Changing an antibody against an SRF-like protein

The target is an SRF-like protein from Agaricomycotina: MGRRKIEIQPIQHDRNRSVTFLKRKNGLFKKAYELGVLCSADVAVIVFGHNHKLYEYCSTDINALLTRQREVCRACPVHCRLSLTQLIVQWRS

The starting antibody Fv, with heavy (HC) and light (LC) chains each numbered sequentially: VH: QVQLQQSGPELVKPGASVKISCKASGYDFTSYKMSWVKQRPGEGPEWIGRIVPELGMGSSTGKFKDKATLTADKSSNTAYIHLSSLTSEDSAVYFCARVASSSSFDYWGQGTTLTVSS VL: DIQMTQSPASLSASVGEAVTITCRLSENVYNTLAWYQQKQGKSPQLLVYRASSLAEGVPSRFSGSGSGTQFSLKINSLQPEDFGTYYCQHSVNNQVTFGGGTKLEIK

Structure prediction before any mutation:
């Protein structure tokens, strides 16, 4: 019997939801670590879970990264939504 | 009372390997990253890389990619650096250092002197 | 890679004088810069983090300033125990680099 594909929708059972959250959160943080190392990037991930518990991963000082994010969005709100490819095209035009 | 206690000095021959340990106490080991730093006599510190004990993931910089492997054992609160294919250029003091949330290194081990001689 | 220039490379000063050590970077490192003191034969000790925050137990005669690409460490009223080597350190782009160092000798 083949493995059933999980549909992306809210999990109703509290215990199953909690187990899934921890597994998915840990996997997400590992990918963030890998992205940072492989691509020499500064990466921040912020997750609020059950009872507003904070889980976070950051490759550097998260306060510095959040300040940088606010400065970029304040100076050019359109740019913070553009992909790198779109920014390069606009720069060359 | 945060302490980082490193293993003792090492005298080894070229081509050998060595594993240096850094045992942490006085804080939650999995809540902080750990860095390793090399310092040769008369030179400044040089960052080797870091380990994230919570994730079980470590990496070294490109200069140390084939030289140093960083690991951690959460059950013993110990970080390790494994150095391979040793040459005289690897003779140095090696430090472990805890990485604070500011990304500064707030606590340092006492250092481990590695001497590679023929 | 971000280039990091620490100056001066060496400095002699008398007890009671004030000195300033600078660190310049080729790219913006925001406030992610730290200062360390290293006595000969010892581990480095954190003095300043986030450019200007004093680490626990560091005397108030030490102060850090700057942001972006230029930073300074000032030591007011030098004491005999302040001799040693000082290093700046940045940590952006998932990299950590130390400055070349400043050797401070007390007369």
């Amino acid at each position: 019997m083949g493995r059933r594909k999980i549909e992306i929708q809210p999990i109703q059972h509290d215990r199953n939801r909690s187990v899934t959250f921890l597994k998915r959160k840990n996997g997400l943080f590992k990918k963030a670590y890998e992205l940072g190392v492989l691509c020499s990037a500064d990466v921040a991930v912020i997750v609020f879970g059950h009872n507003h518990k904070l889980y976070e991963y950051c490759s550097t000082d998260i306060n510095a990264l959040l300040t940088r994010q606010r400065e970029v969005c304040r100076a050019c709100p359109v740019h913070c939504r553009l992909s790198l490819t779109q920014l390069i095209v606009q720069w060359r035009s | 009372q945060v302490q980082l206690q490193q293993s003792g000095p090492e005298l080894v021959k070229p081509g050998a390997s060595v594993k240096i340990s850094c045992k942490a106490s006085g804080y939650d080991f999995t809540s902080y990253k750990m860095s390793w730093v090399k310092q040769r006599p008369g030179e400044g510190p040089e960052w080797i890389g870091r380990i994230v004990p919570e994730l079980g993931m470590g990496s070294s910089t490109g200069k140390f990619k084939d030289k140093a492997t960083l690991t951690a054992d959460k059950s013993s609160n110990t970080a390790y650096i494994h150095l391979s294919s040793l040459t005289s250029e690897d003779s140095a003091v090696y430090f472990c250092a805890r990485v604070a949330s500011s990304s500064s290194f707030d606590y340092w081990g006492q250092g481990t002197t590695l001497t590679v001689s023929s | 890679d971000i280039q990091m220039t620490q100056s001066p490379a060496s400095l002699s000063a008398s007890v009671g004088e004030a000195v300033t050590i600078t660190c310049r970077l080729s790219e913006n490192v925001y406030n992610t810069l730290a200062w360390y003191q290293q006595k000969q034969g010892k581990s480095p000790q954190l003095l300043v983090y986030r450019a200007s925050s004093l680490a626990e137990g560091v005397p108030s005669r030490f102060s850090g300033s700057g942001s972006g690409t230029q930073f300074s460490l000032k030591i007011n009223s030098l004491q005999p125990e302040d001799f040693g080597t000082y290093y700046c350190q940045h940590s952006v782009n998932n990299q950590v680099t130390f400055g070349g160092g400043t050797k401070l000798e007390i007369k």

All structures and outcomes here are computed, and none has been checked by experiment.

Round 1. Problem: The starting design is the template, the best so far. Its LC Q95, in CDR-L3, has no lasting contact with the target. What does LC Q95R do? Solution: The change is predicted to be tolerated, without gain, so the template stays. Arginine only brushes target S40, apparently too lightly to matter.

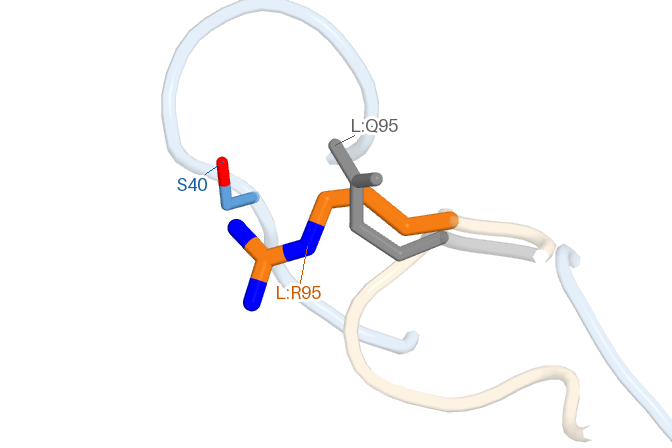
LC Q95R near target S40, with the old side chain gray, the new one orange and target residues blue. In every panel, a dashed line is a polar contact in that particular model; the text goes by what most predictions agree on, which may be fewer bonds.

Round 2. Problem: HC S102, in CDR-H3, grazes target D61. How does HC S102P fare? Solution: Predicted affinity decreases sharply, and the antibody cannot be placed reliably. Proline restricts the backbone and removes its amide hydrogen, which may distort the loop.

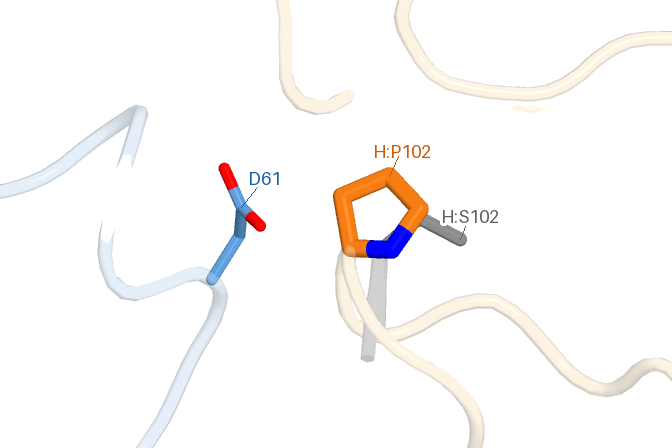
HC S102P beside target D61.

Round 3. Problem: LC N93, in CDR-L3, hydrogen-bonds through its backbone to target D42. What follows from LC N93S? Solution: Computed binding holds level, and the template is unchanged. Serine keeps the bond, as expected for a main-chain contact.

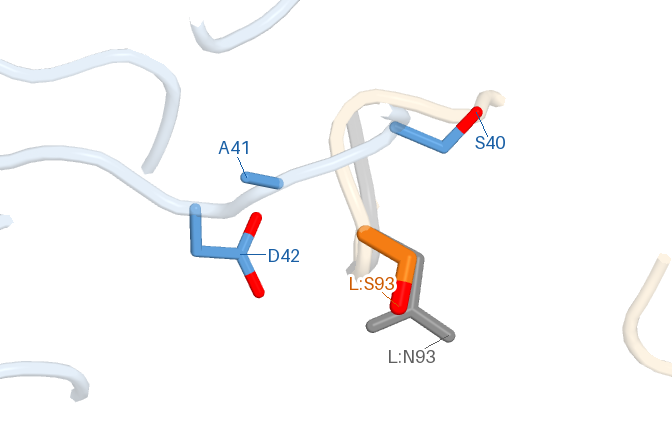
LC N93S with target S40, A41 and D42.

Round 4. Problem: HC S59, in CDR-H2, bonds to target Y33 through backbone and side chain and rests against V37. HC S101, in CDR-H3, skims target T60, D61 and I62, while the backbone of LC S91, in CDR-L3, bonds to T60. What about HC S59V + HC S101H + LC S91G? Solution: The variant scores far below the template and has no dependable binding geometry. Valine lacks the bonding hydroxyl and glycine may loosen CDR-L3, but this round cannot separate the causes.

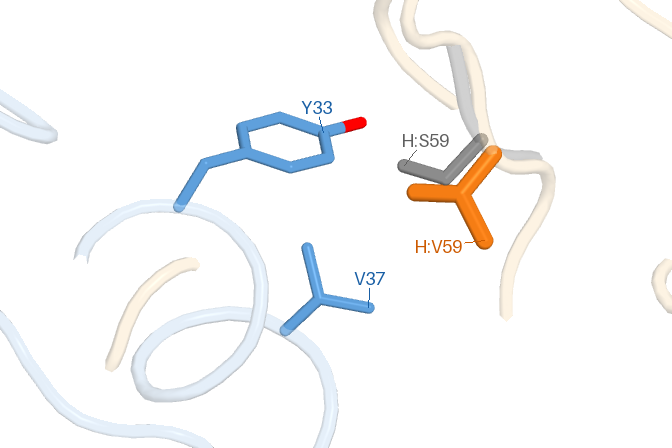
HC S59V with target Y33 and V37.

Round 5. Problem: What does HC S101H do alone, where serine skims target T60, D61 and I62? Solution: Predicted affinity hardly moves, so the template stands. Histidine still grazes T60 and D61. The previous loss therefore probably involves the other changes, alone or in combination.

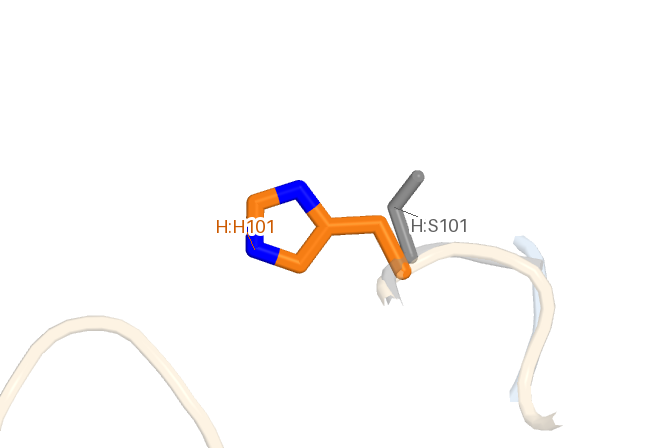
HC S101H, with no target residue close enough to be drawn.

Round 6. Problem: HC L55, in CDR-H2, nestles against target F29, K30 and Y57. HC S101 skims the target's T60 region, and LC N31, in CDR-L1, brushes target A64. How does HC L55E + HC S101N + LC N31Y compare? Solution: Computed binding goes down steeply, leaving no trustworthy complex. A charge in leucine's largely nonpolar site is a plausible cause, though untested alone.

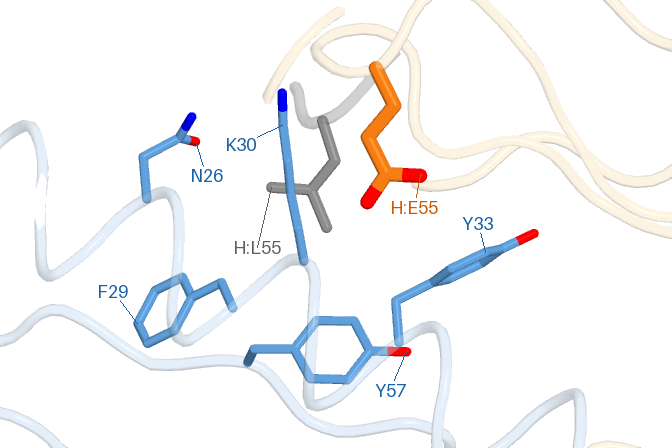
HC L55E, laid onto the earlier design's pose, with target N26, F29, K30, Y33 and Y57.

Round 7. Problem: LC N93 holds target D42 by a backbone bond. What is the effect of LC N93R? Solution: It is computed to be neutral and is not kept. The bond persists, and no salt bridge forms. Neighboring LC N94 gains contact with target V37 but loses its own backbone bond to D42. Side-chain identity seems to matter little at LC 93.

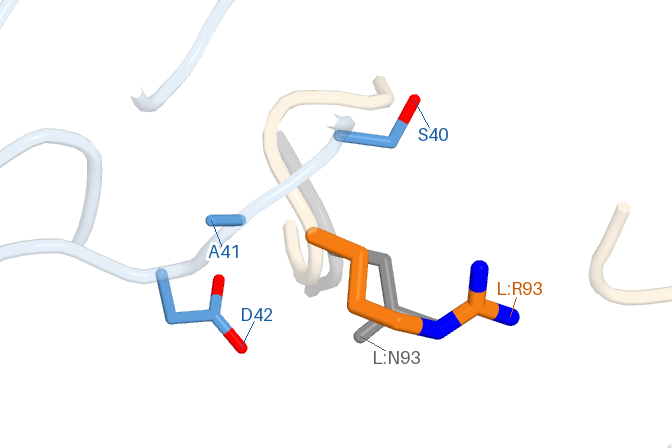
LC N93R with target S40, A41 and D42.

Round 8. Problem: HC S102 grazes target D61. LC T32, in CDR-L1, lightly meets target T60, D61 and A64, and LC V92, in CDR-L3, brushes D42. What comes of HC S102L + LC T32N + LC V92I? Solution: The set is computed to be unfavorable, and its placement is uncertain. Larger side chains may crowd these loops, but none can be singled out.

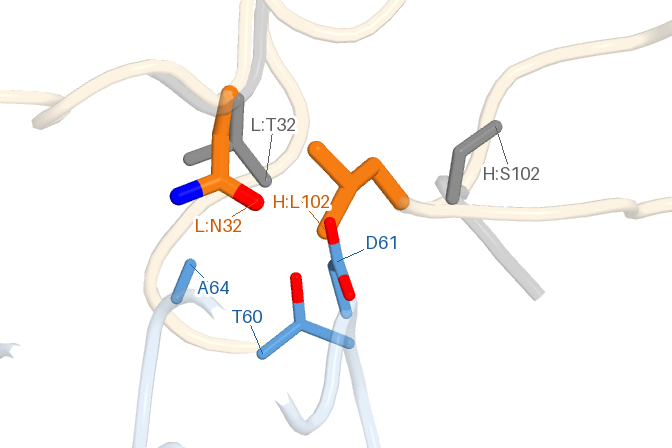
HC S102L + LC T32N, laid onto the earlier design's pose, with target T60, D61 and A64.

Round 9. Problem: LC T32 sits lightly against target T60, D61 and A64. What happens with LC T32V? Solution: Predicted affinity increases, making this the new template. Valine keeps the same light contacts, and LC N94 gains a hydrogen bond to the backbone of target A41. Replacing a hydroxyl with a methyl may lower the cost of shedding water, though local contacts do not explain the gain.

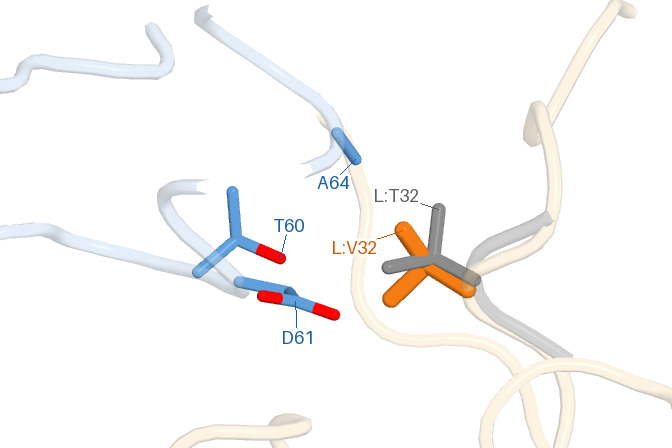
LC T32V with target T60, D61 and A64.

Round 10. Problem: HC K33, in CDR-H1, hydrogen-bonds to the backbone of target C58, while HC S101 and S102 lie loosely near target D61. How does HC K33L + HC S101A + HC S102A perform? Solution: The combination is predicted to be severely damaging, with no credible docked arrangement. Leucine cannot make lysine's bond, a likely cost, although the alanines may contribute.

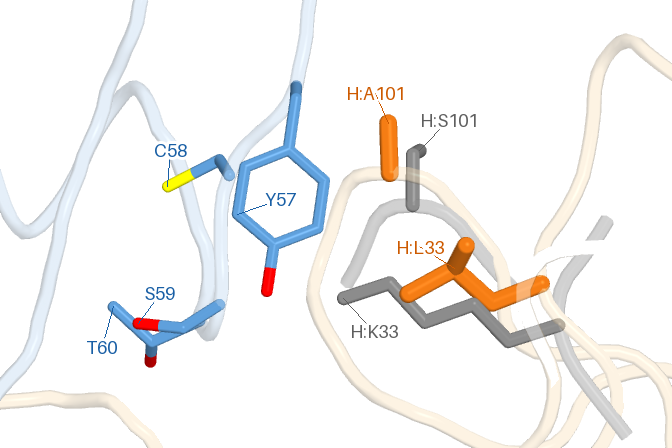
HC K33L + HC S101A with target Y57, C58, S59 and T60.

Round 11. Problem: LC N94, in CDR-L3, bonds to the backbones of target G36 and A41, lies against G36, V37 and S40, and reaches D42 with its own backbone. What does LC N94H bring? Solution: It scores below the template. Histidine keeps the packing but loses those hydrogen bonds, and a new backbone bond from HC G58 to target Y33 does not compensate. Asparagine's compact amide probably fits the exposed backbone better.

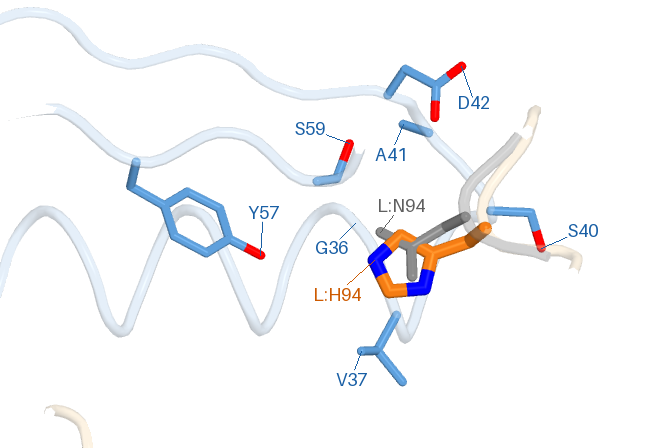
LC N94H with target G36, V37, S40, A41 and D42 among the residues drawn.

Round 12. Problem: LC V92 makes only glancing contact with target D42. How does LC V92M fare? Solution: Computed binding goes up, and the change joins the template. Methionine also reaches target T60 and L65, lightly. In CDR-L1, LC Y30 trades its hydrogen bond to target R68 for one to E71 and settles against T67. The longer, flexible side chain may fill spare room and help reseat that loop.

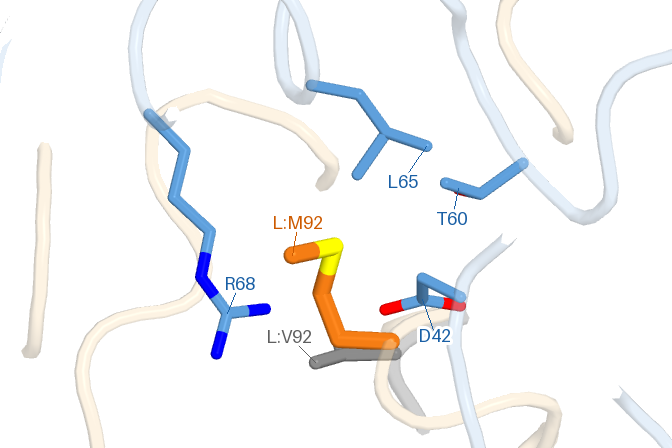
LC V92M with target D42, T60, L65 and R68.

Round 13. Problem: HC S101 grazes target T60 and D61. HC S103, also in CDR-H3, hydrogen-bonds to T60 and the D61 backbone, and LC Q95 makes no stable contact. What results from HC S101K + HC S103A + LC Q95R? Solution: The set is predicted to be advantageous and becomes the template. HC A103 leans on T60 without serine's bonds, HC K101 remains a light contact, and LC R95 has no lasting partner. Added positive charge may suit this acidic patch, but no single change can be credited.

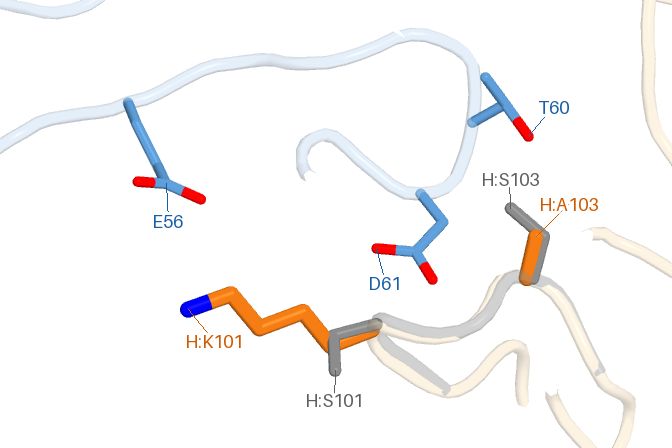
HC S103A + HC S101K with target E56, T60 and D61.

Round 14. Problem: HC S59 bonds to target Y33 and touches V37. What does HC S59D do? Solution: It scores level with the template and is not adopted. Aspartate preserves the bonds and adds packing against Y33, while LC N94 loses its bond to target A41. A small hydrogen-bonding side chain appears sufficient here.

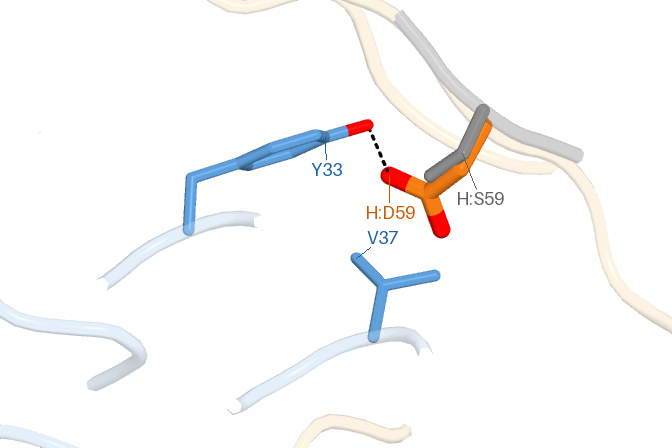
HC S59D with target Y33 and V37.

Round 15. Problem: HC K33 bonds to the target C58 backbone, HC A103 rests on target T60, and the LC N93 backbone bonds to target D42. What about HC K33I + HC A103S + LC N93Q? Solution: Predicted affinity decreases. HC I33 loses touch with the target, HC S103 meets T60 without regaining its hydrogen bonds, and LC Q93 keeps the backbone bond. HC R50 and LC M92 gain packing, but HC E54 loses a salt bridge to target K25 and HC L55 leaves target Y57. Losing lysine is the likeliest cause, echoing round 10, though it is never isolated.

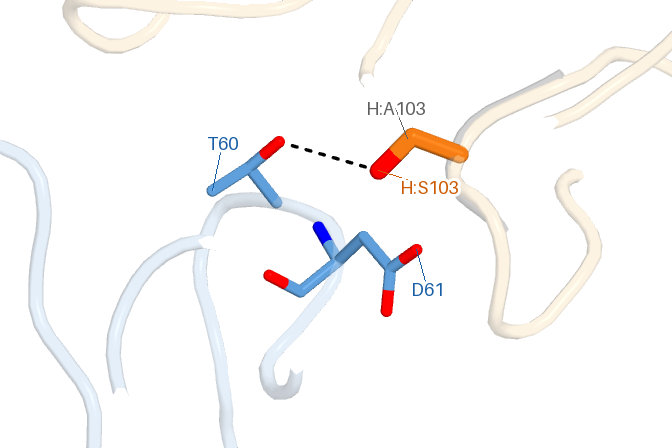
HC A103S with target T60 and D61.

Round 16. Problem: LC N28, in CDR-L1, brushes target E71. What follows from LC N28F? Solution: The change is computed to be unfavorable. Phenylalanine finds no stable partner. LC Y30 shifts its packing from target T67 and E71 toward A64, and LC V32 presses on D61. A bulky nonpolar ring may unsettle the loop beside this charged surface.

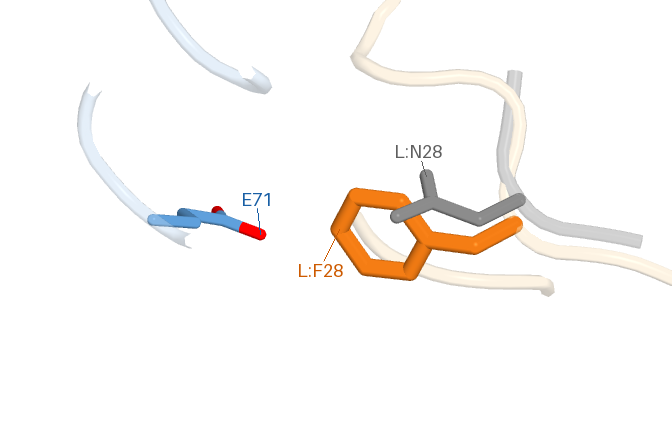
LC N28F near target E71.

The best design, from round 13, carries LC T32V + LC V92M + LC Q95R + HC S101K + HC S103A and scores far above the start, with a confidently predicted interface: VH: QVQLQQSGPELVKPGASVKISCKASGYDFTSYKMSWVKQRPGEGPEWIGRIVPELGMGSSTGKFKDKATLTADKSSNTAYIHLSSLTSEDSAVYFCARVAKSASFDYWGQGTTLTVSS VL: DIQMTQSPASLSASVGEAVTITCRLSENVYNVLAWYQQKQGKSPQLLVYRASSLAEGVPSRFSGSGSGTQFSLKINSLQPEDFGTYYCQHSMNNRVTFGGGTKLEIK

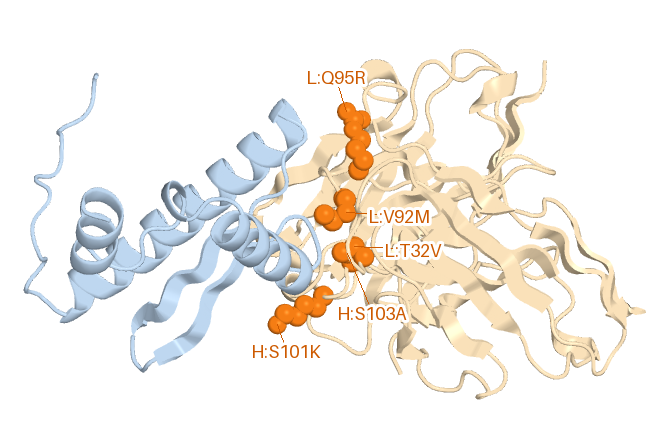
The final complex, with the target pale blue, the binder pale orange and side chains that differ from the start as orange spheres.

Against this target, the predictions favor nonpolar CDR-H2 side chains, HC V52, L55 and M57, along the helix bearing target F29, K30, Y33 and E34, with a small hydrogen-bonding residue at HC 59 for Y33. Exposed target backbone appears to want polar partners: HC K33 for C58 and LC N94 for G36 and A41. HC E54 and LC R50 pair with target K25 and D61, LC Y30 covers T67, R68 and E71, and the CDR-L3 backbone holds D42 and T60.

Near target T60, the predictions favor valine at LC 32, methionine at LC 92 and, as part of a set, alanine at HC 103. LC 93, LC 95 and HC 101 accept varied side chains. They disfavor proline at HC 102, histidine at LC 94 and phenylalanine at LC 28. On weaker evidence from combined changes, they also disfavor nonpolar residues at HC 33 or 59 and glutamate at HC 55.